Redesigning a Nanobody Against a Putative Gamma-Glutamylcyclotransferase

The target is a putative gamma-glutamylcyclotransferase from the green algal family Chlorellaceae, or possibly one domain of it.

Target sequence: MVVLPSRSGIDLGSERLRHRFTIGWALMTDIFVYGTLQYPEVLRALIGRVPDLTPATLTGYRRYCVSQQVFPAIIPGEADDSVKGYTLYGLNAHEVKVMDEFESEEYVKTAGAVLNAETGRPESVLYYVWHPSLESQLERRSWSPEAFREQHLQAYTKMCIEFAAELRSRAQW

Starting nanobody: QVQLQESGGGLVQPGGSLRLSCAASGTILLNSYMGWYRQAPGKERELVASIIKKNVTKYAESVEGRFTISRDNVKNTLYLQMNSLKPEDTAMYYCRDEFFDSWGQGTQVTVSS

Co-folded model of the target and the binder:
Amino acid sequence: MVVLPSRSGIDLGSERLRHRFTIGWALMTDIFVYGTLQYPEVLRALIGRVPDLTPATLTGYRRYCVSQQVFPAIIPGEADDSVKGYTLYGLNAHEVKVMDEFESEEYVKTAGAVLNAETGRPESVLYYVWHPSLESQLERRSWSPEAFREQHLQAYTKMCIEFAAELRSRAQW
Amino acid sequence: QVQLQESGGGLVQPGGSLRLSCAASGTILLNSYMGWYRQAPGKERELVASIIKKNVTKYAESVEGRFTISRDNVKNTLYLQMNSLKPEDTAMYYCRDEFFDSWGQGTQVTVSS
């Protein structure tokens, strides 16, 4: 028996298929990630799996270091500025809730489009933008994915494991 | 690189309260992962409480409901509010930056009647 997931083919009006499609497709979200959430180790720690992902580019934004932190943030930049990252496909509502809690109120979940690096086509996504009231906490230097991976990824993943474990211990998680 | 300084310890009667402070200096200000540990005489150092990101907290079972970890980002200070203190809470208390694996020198808490 072969089970083939599909994001299309919602059968409008079918009560018998509604439960299966609601679980599989109606609650699915695509998120562009550009910082610590782009690493498989972090994703596995937070949501228990690595979603399908593709390289992508978000235009009109710049990525900076956050003062005293090992993670980055983006804010609007010039039209020709861009941020490279990955689109994560097919996140369910619980996974999005975990990611929203992890980013907390310091980021604003924003809707927009990214360019899929493999197809060259725009895709609608959500992404986390640094709250405008907190811009003074940004250092005006670019964040290095390579430096983070080499220097901080292991410790950061350990923190993410503890974060997710504590979150799961709460009654409403 | 990072210096942590605990304060607020002392001698207190059972049922009393203390608030420990941990002041951070150097380059660490808005840390994502901090904790309080304690070591009683003859025992191994144990986690008392931790705070992860902004507000995800964890407590040892022996202190849950009595102790509260918090921080003040303006003062760059981590706190441990300790209420309903018991003799078994007597220990040297240490502040730790879990991310950079840095420890303070400790502050003594003694609970005796």

The site combines a helix, running through target His152, Tyr156, Met159, Glu162, Phe163 and Glu166, with loops at Gln68 to Phe71 and Phe102 to Glu106. The nanobody faces it with its loops CDR1, CDR2 and CDR3. Numbering is sequential along each chain and follows no antibody scheme. All structures and changes in binding here are computed, not measured.

Each variant is made from the parent sequence, meaning the best design so far, and is compared with it. Substitutions always belong to the binder.

Is F99W, in CDR3, predicted to improve on the parent sequence?

Result: No, it is a step backward. Binder Phe99 rests against target Val70, Ala155 and Tyr156, whereas the tryptophan variant cannot be placed reliably. The larger ring may suit this hydrophobic patch less well.

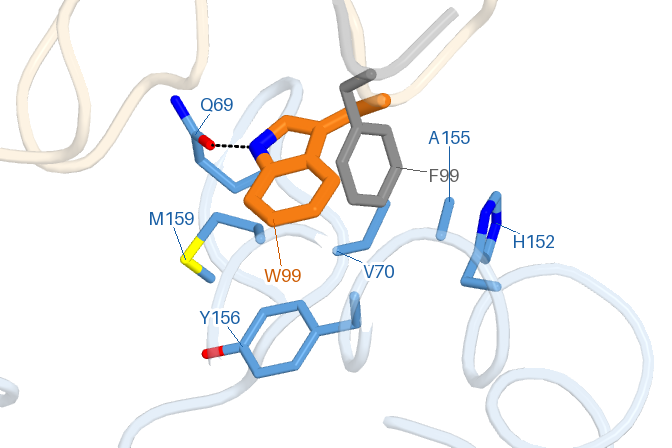
F99W near target Val70, Ala155 and Tyr156, with the old side chain gray, the new one orange and target residues blue. Throughout, dashed lines are the polar contacts of just the one model drawn; the text counts only contacts that most of the models share.

Is I28L, in CDR1, tolerated without loss of affinity?

Result: Yes, predicted affinity is about unchanged. Leucine leans on target Gln68, which isoleucine only grazes. New contacts appear elsewhere, but binder Thr27 loses its backbone hydrogen bond to Gln68, so the changes may offset each other. The parent sequence stays.

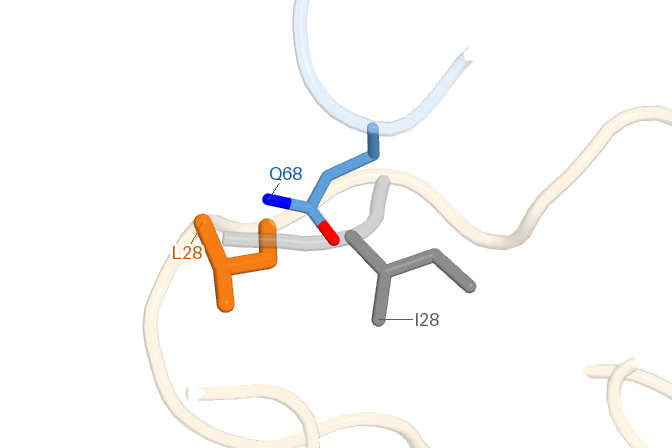
I28L beside target Gln68, with the old binder laid onto the new pose.

Does S32Y+V56T give the target a stronger partner?

Result: Yes, a far stronger one by prediction, and it becomes the parent sequence. In CDR1, Ser32 has no lasting contact, while tyrosine reaches target Phe71 and hydrogen bonds to Glu106. In CDR2, Thr56 keeps valine's place against target Phe163 and Glu166, and binder Lys54 gains a salt bridge to Glu106. The tyrosine's reach is a plausible cause, although neither substitution is tested alone.

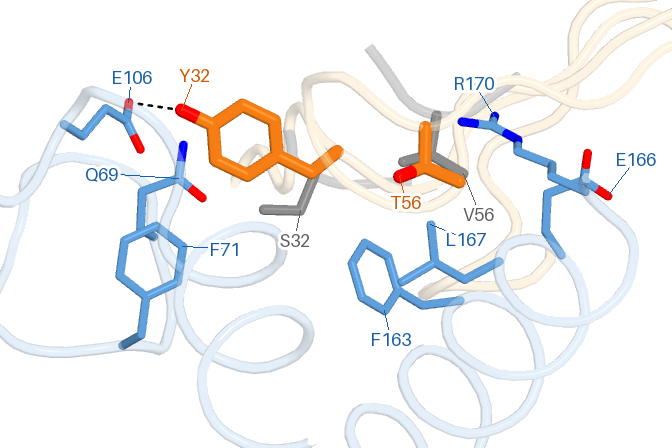
S32Y+V56T with target Phe71, Glu106, Phe163 and Glu166.

What happens to binding when the binder carries N31I+T56L?

Result: Binding is predicted to improve, and both substitutions are carried forward. Binder position 31 only brushes target Gln69, before and after. Leu56 keeps the contacts with target Phe163 and Glu166 and adds Leu167, suggesting that a longer aliphatic side chain covers this end of the helix better. Ile31 may contribute too.

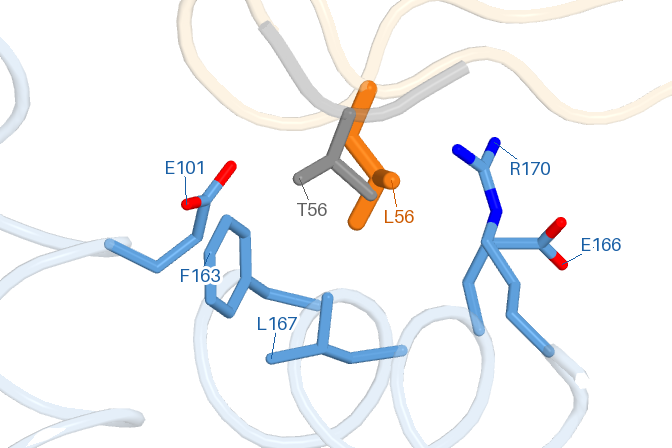
T56L with target Phe163, Glu166 and Leu167.

Would you expect I52K+K53I, a swap within CDR2, to improve on the parent sequence?

Result: No, the prediction is a large step backward, with no dependable pose. In the parent, Ile52 lies against target Glu162, Phe163 and Glu166, while Lys53 touches target Phe102, Met159 and Phe163 and hydrogen bonds to the Phe102 backbone. Net charge is unchanged, so the placement of charged and nonpolar groups appears to matter.

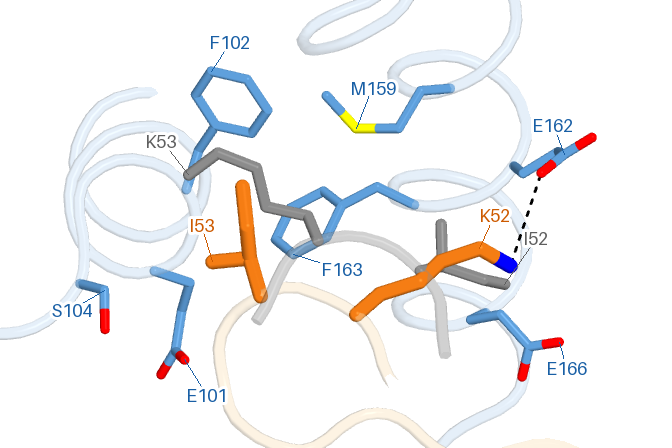
I52K+K53I with target Phe102, Met159, Glu162 and Phe163.

Is L30S+I31P+I52R+K54R tolerated without loss of affinity?

Result: No, predicted affinity falls steeply, and no clear pose emerges. The parent's Leu30 and Ile31 sit by target Gln69, its Ile52 meets the helix, and its Lys54 bonds to target Ser104 and Glu105. Proline could distort CDR1, or arginine could crowd position 52, but the causes cannot be separated.

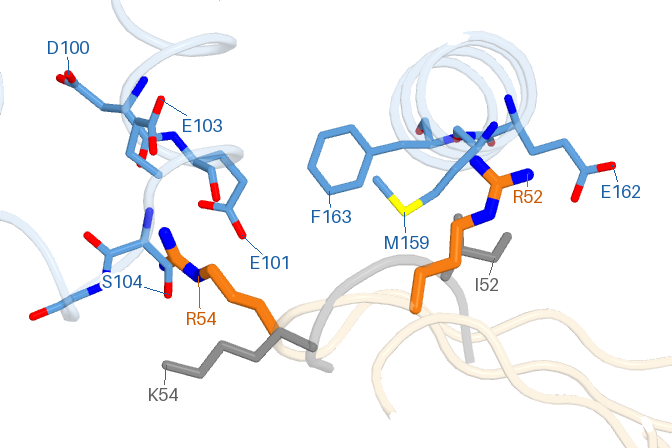
I52R+K54R laid onto the earlier design's pose, near target Ser104, Glu105, Glu162 and Phe163.

Does T27L+L30F+K53W+K58R make a stronger partner for the target?

Result: No, a roughly equivalent one as modelled, so the parent sequence stays. Binder Phe30 and Trp53 both reach target Phe71, Tyr156 and Met159, and Trp53 preserves the hydrogen bond to the Phe102 backbone. Binder Arg58 forms salt bridges with target Glu162 and Glu166. However, Leu27 finds no stable partner, and binder Lys54 loses its salt bridge to target Glu105, which may cancel the gains.

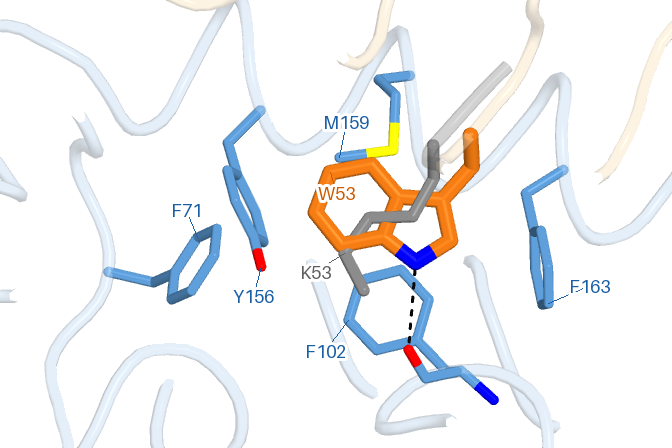
K53W among target Phe71, Phe102, Tyr156, Met159 and Phe163.

How does binding respond to Y32L+I52M?

Result: It is expected to deteriorate sharply. Binder Tyr32, which in this parent only skims target Gln69, gives way to a leucine against target Tyr156. Met52 has the same neighbors as isoleucine, while binder Lys53 trades target Phe163 for Phe71. These modest changes do not explain so large a loss.

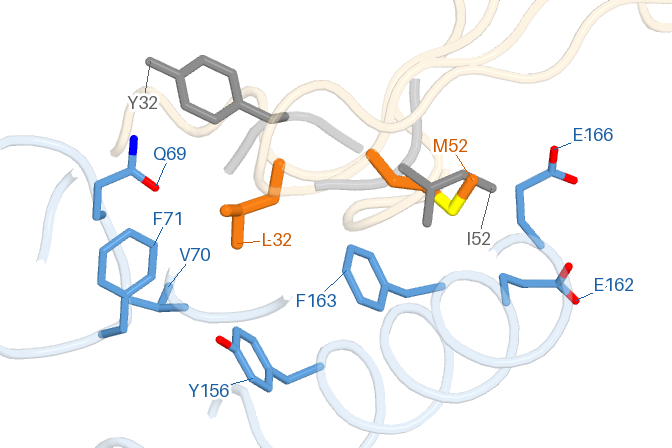
Y32L+I52M with target Gln69, Tyr156, Glu162, Phe163 and Glu166.

Is I28F+Y33R+I52N+L56F predicted to be an improvement?

Result: No, it is a long step backward, and its position on the target is uncertain. The parent's Ile28 touches target Gln69, and its Tyr33, Ile52 and Leu56 line the target helix from Met159 to Leu167. Replacing that whole row probably spoils the fit.

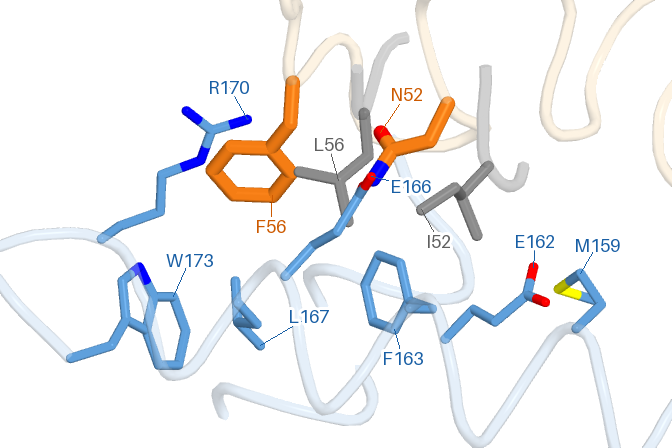
I52N+L56F with target Glu162, Phe163, Glu166 and Leu167.

Can the binder take Y33T+K54N without losing affinity?

Result: No, much of the predicted affinity is lost, along with any trustworthy pose. Threonine lacks the ring that Tyr33 lays against target Met159 and Glu162, and neutral asparagine cannot reproduce the salt bridge from Lys54 to target Glu105. Either loss could be responsible.

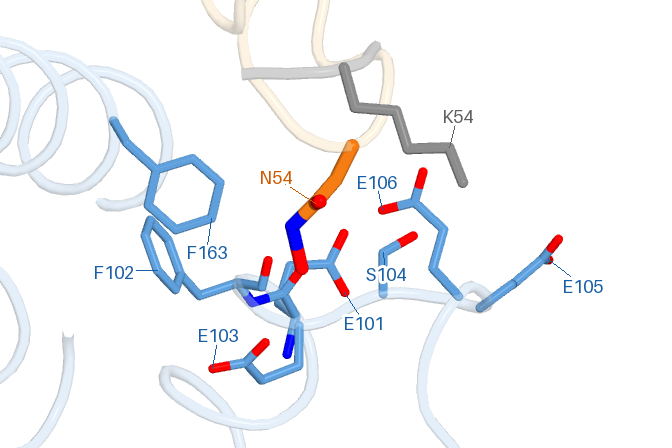
K54N beside target Ser104, Glu105 and Glu106.

Does the target gain a stronger partner in L29F+Y33W+L56V+F99L?

Result: No, it gets one predicted to be far weaker. The pose shifts, with binder Phe29 spreading over target Gln68 to Val70 and His152. Trp33 adds target Lys158, and Val56 keeps leucine's neighbors. Leu99 meets target Ala155 and Lys158 but gives up Val70 and Tyr156. With so much contact retained or added, the cause is unclear.

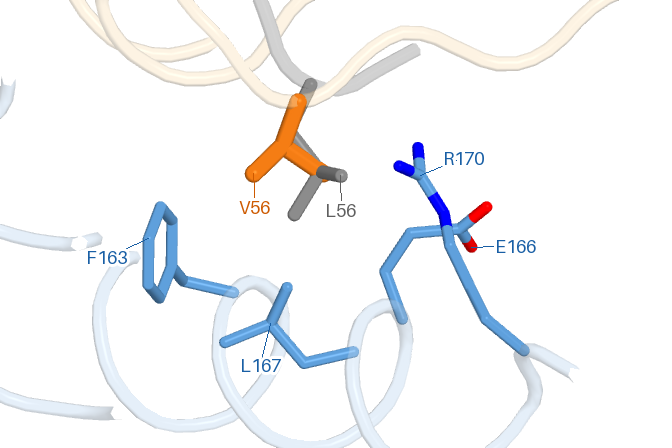
L56V with target Phe163, Glu166, Leu167 and Arg170.

What happens to binding with L29Y+F99W?

Result: Modelled binding deteriorates. Where binder Leu29 scarcely reaches target Gln68, tyrosine engages Gln68, Val70 and His152. Trp99 keeps phenylalanine's contacts and also meets His152. The two large rings may compete for space, though tryptophan at 99 is also unfavorable on its own in the starting design.

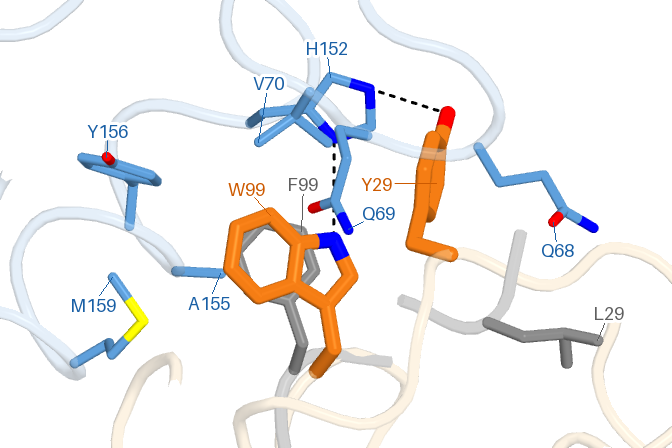
L29Y+F99W with target Gln68, Val70, His152 and Tyr156.

Is F99I predicted to improve on the parent sequence?

Result: Yes, it is an improvement, and it is kept. Ile99 leaves target Val70 and Tyr156, sits against Ala155, Lys158 and Met159, and makes a backbone hydrogen bond to Lys158. Binder Tyr32 and Ile52 now reach target Met159, while Tyr33 releases it. This substitution stands alone and earns the credit, perhaps because a compact, branched side chain lets the neighboring loops settle against the helix.

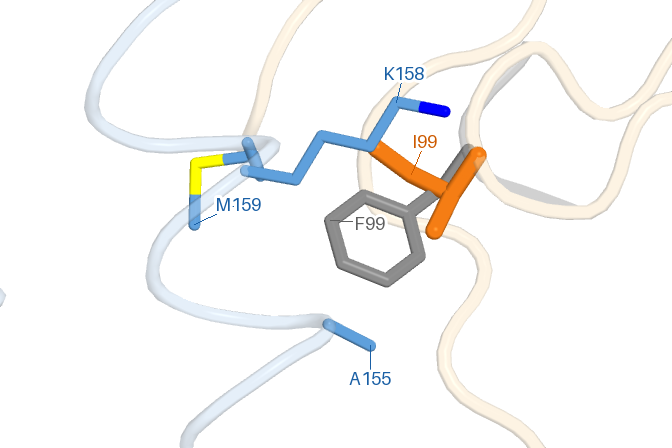
F99I with target Ala155, Lys158 and Met159, the old binder laid onto the new pose.

Is I28S+F100R tolerated without loss of affinity?

Result: No, computed affinity drops heavily. Binder position 28 exchanges contact with target His152 for a backbone hydrogen bond to Gln68. In CDR3, Phe100 rests on target Ala155, whereas arginine finds no steady hold. Losing nonpolar contact at the same end of the helix from both positions may be the cost.

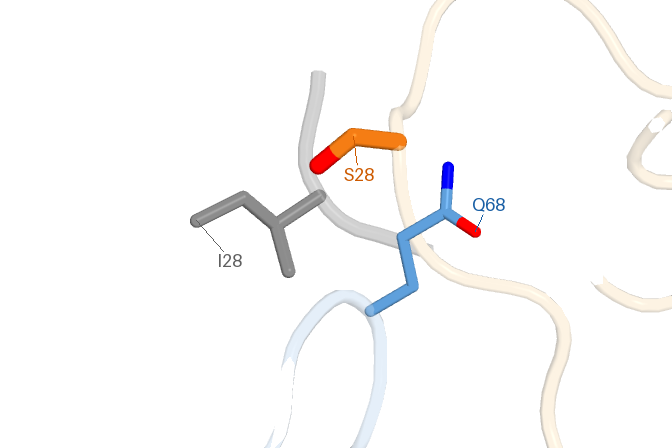
I28S beside target Gln68, with the old binder superposed on the new pose.

Does I28S+L30R give the target a stronger partner?

Result: No, the prediction is a much weaker one. The pose moves, and Ser28 only grazes target Gln68 and Gln69. Arg30 leaves target Val70 for a salt bridge with Glu106, while binder Lys54 no longer lies against Glu106 and binder Tyr33 parts from Glu162. The new charge pairing apparently fails to repay what is lost.

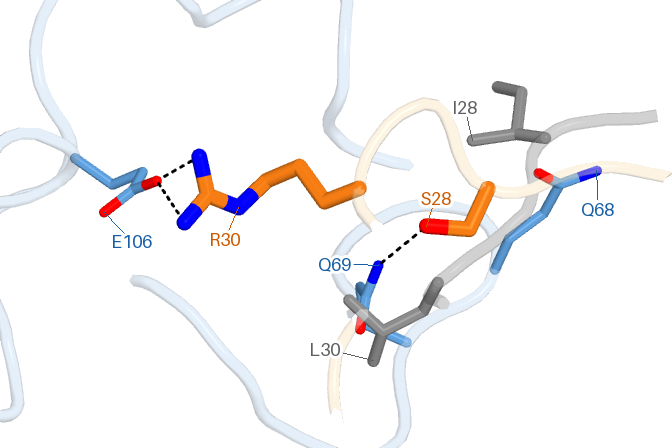
I28S+L30R with target Gln68, Gln69 and Glu106, the old binder laid onto the new pose.

What happens to binding when the binder carries I28S+L30R+Y32S+E98M?

Result: Binding is predicted to improve, and this becomes the parent sequence. In a shifted pose, Ser28 makes backbone hydrogen bonds with target Gln68 and Gln69, and Arg30 pairs with target Glu106. Ser32 surrenders tyrosine's broad contact with the Gln69 loop and the helix, but binder Ile31 now engages target Gln69, Phe71 and Glu106. Met98 in CDR3, like the glutamate before it, hardly reaches the target.

Compared with the preceding variant, adding Y32S+E98M turns a large loss into a gain. A smaller residue at 32 may let CDR1 reseat, and removing a negative charge may help at an acidic site, but the two are not tested separately.

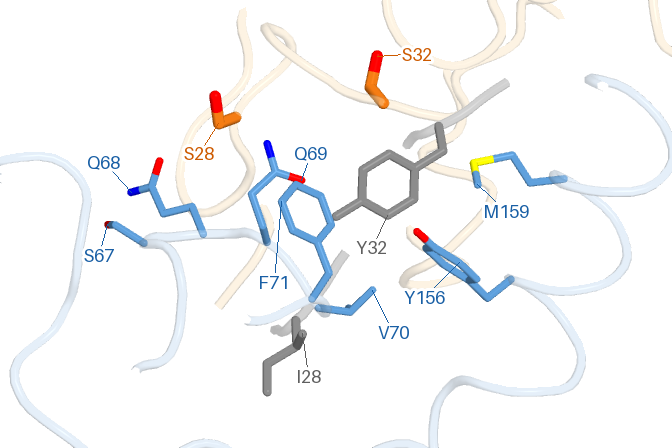
I28S+Y32S with target Gln68, Gln69, Phe71 and Met159.

That variant is the best overall and is predicted to bind far better than the starting nanobody, with a confidently modelled interface. It carries I28S+L30R+N31I+V56L+E98M+F99I, position 32 having returned to serine.

Final sequence: QVQLQESGGGLVQPGGSLRLSCAASGTSLRISYMGWYRQAPGKERELVASIIKKNLTKYAESVEGRFTISRDNVKNTLYLQMNSLKPEDTAMYYCRDMIFDSWGQGTQVTVSS

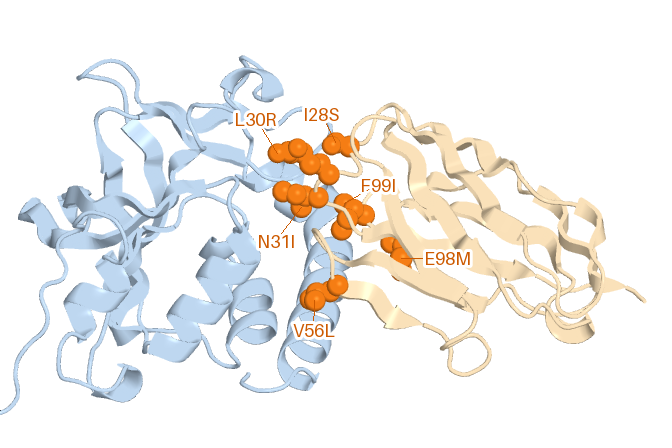
The whole final complex, with the target pale blue, the binder pale orange and side chains that differ from the start as orange spheres.

So what does this target want from a binder? Along its helix, the predictions favor binder Tyr33 against Met159 and Glu162, and the aliphatic Ile52 and Leu56 around target Phe163. Near target Val70 and Ala155 they favor isoleucine at binder position 99 over phenylalanine or tryptophan, with binder Phe100 alongside.

At the target's loops, they favor positive side chains at binder positions 30 and 54, facing Glu105 and Glu106, and a residue at 53 that combines nonpolar surface with a hydrogen bond to the target's Phe102 backbone. Binder Ser28 and Arg30 are favored only in company with Ser32 and Met98, an arrangement that also brings Ile31 against target Phe71.

The predictions argue against tryptophan at 99 and against adding bulk or positive charge merely to gain contacts. They also counsel keeping binder Tyr33 and Ile52, since every variant that replaces either fares far worse, although always alongside other substitutions.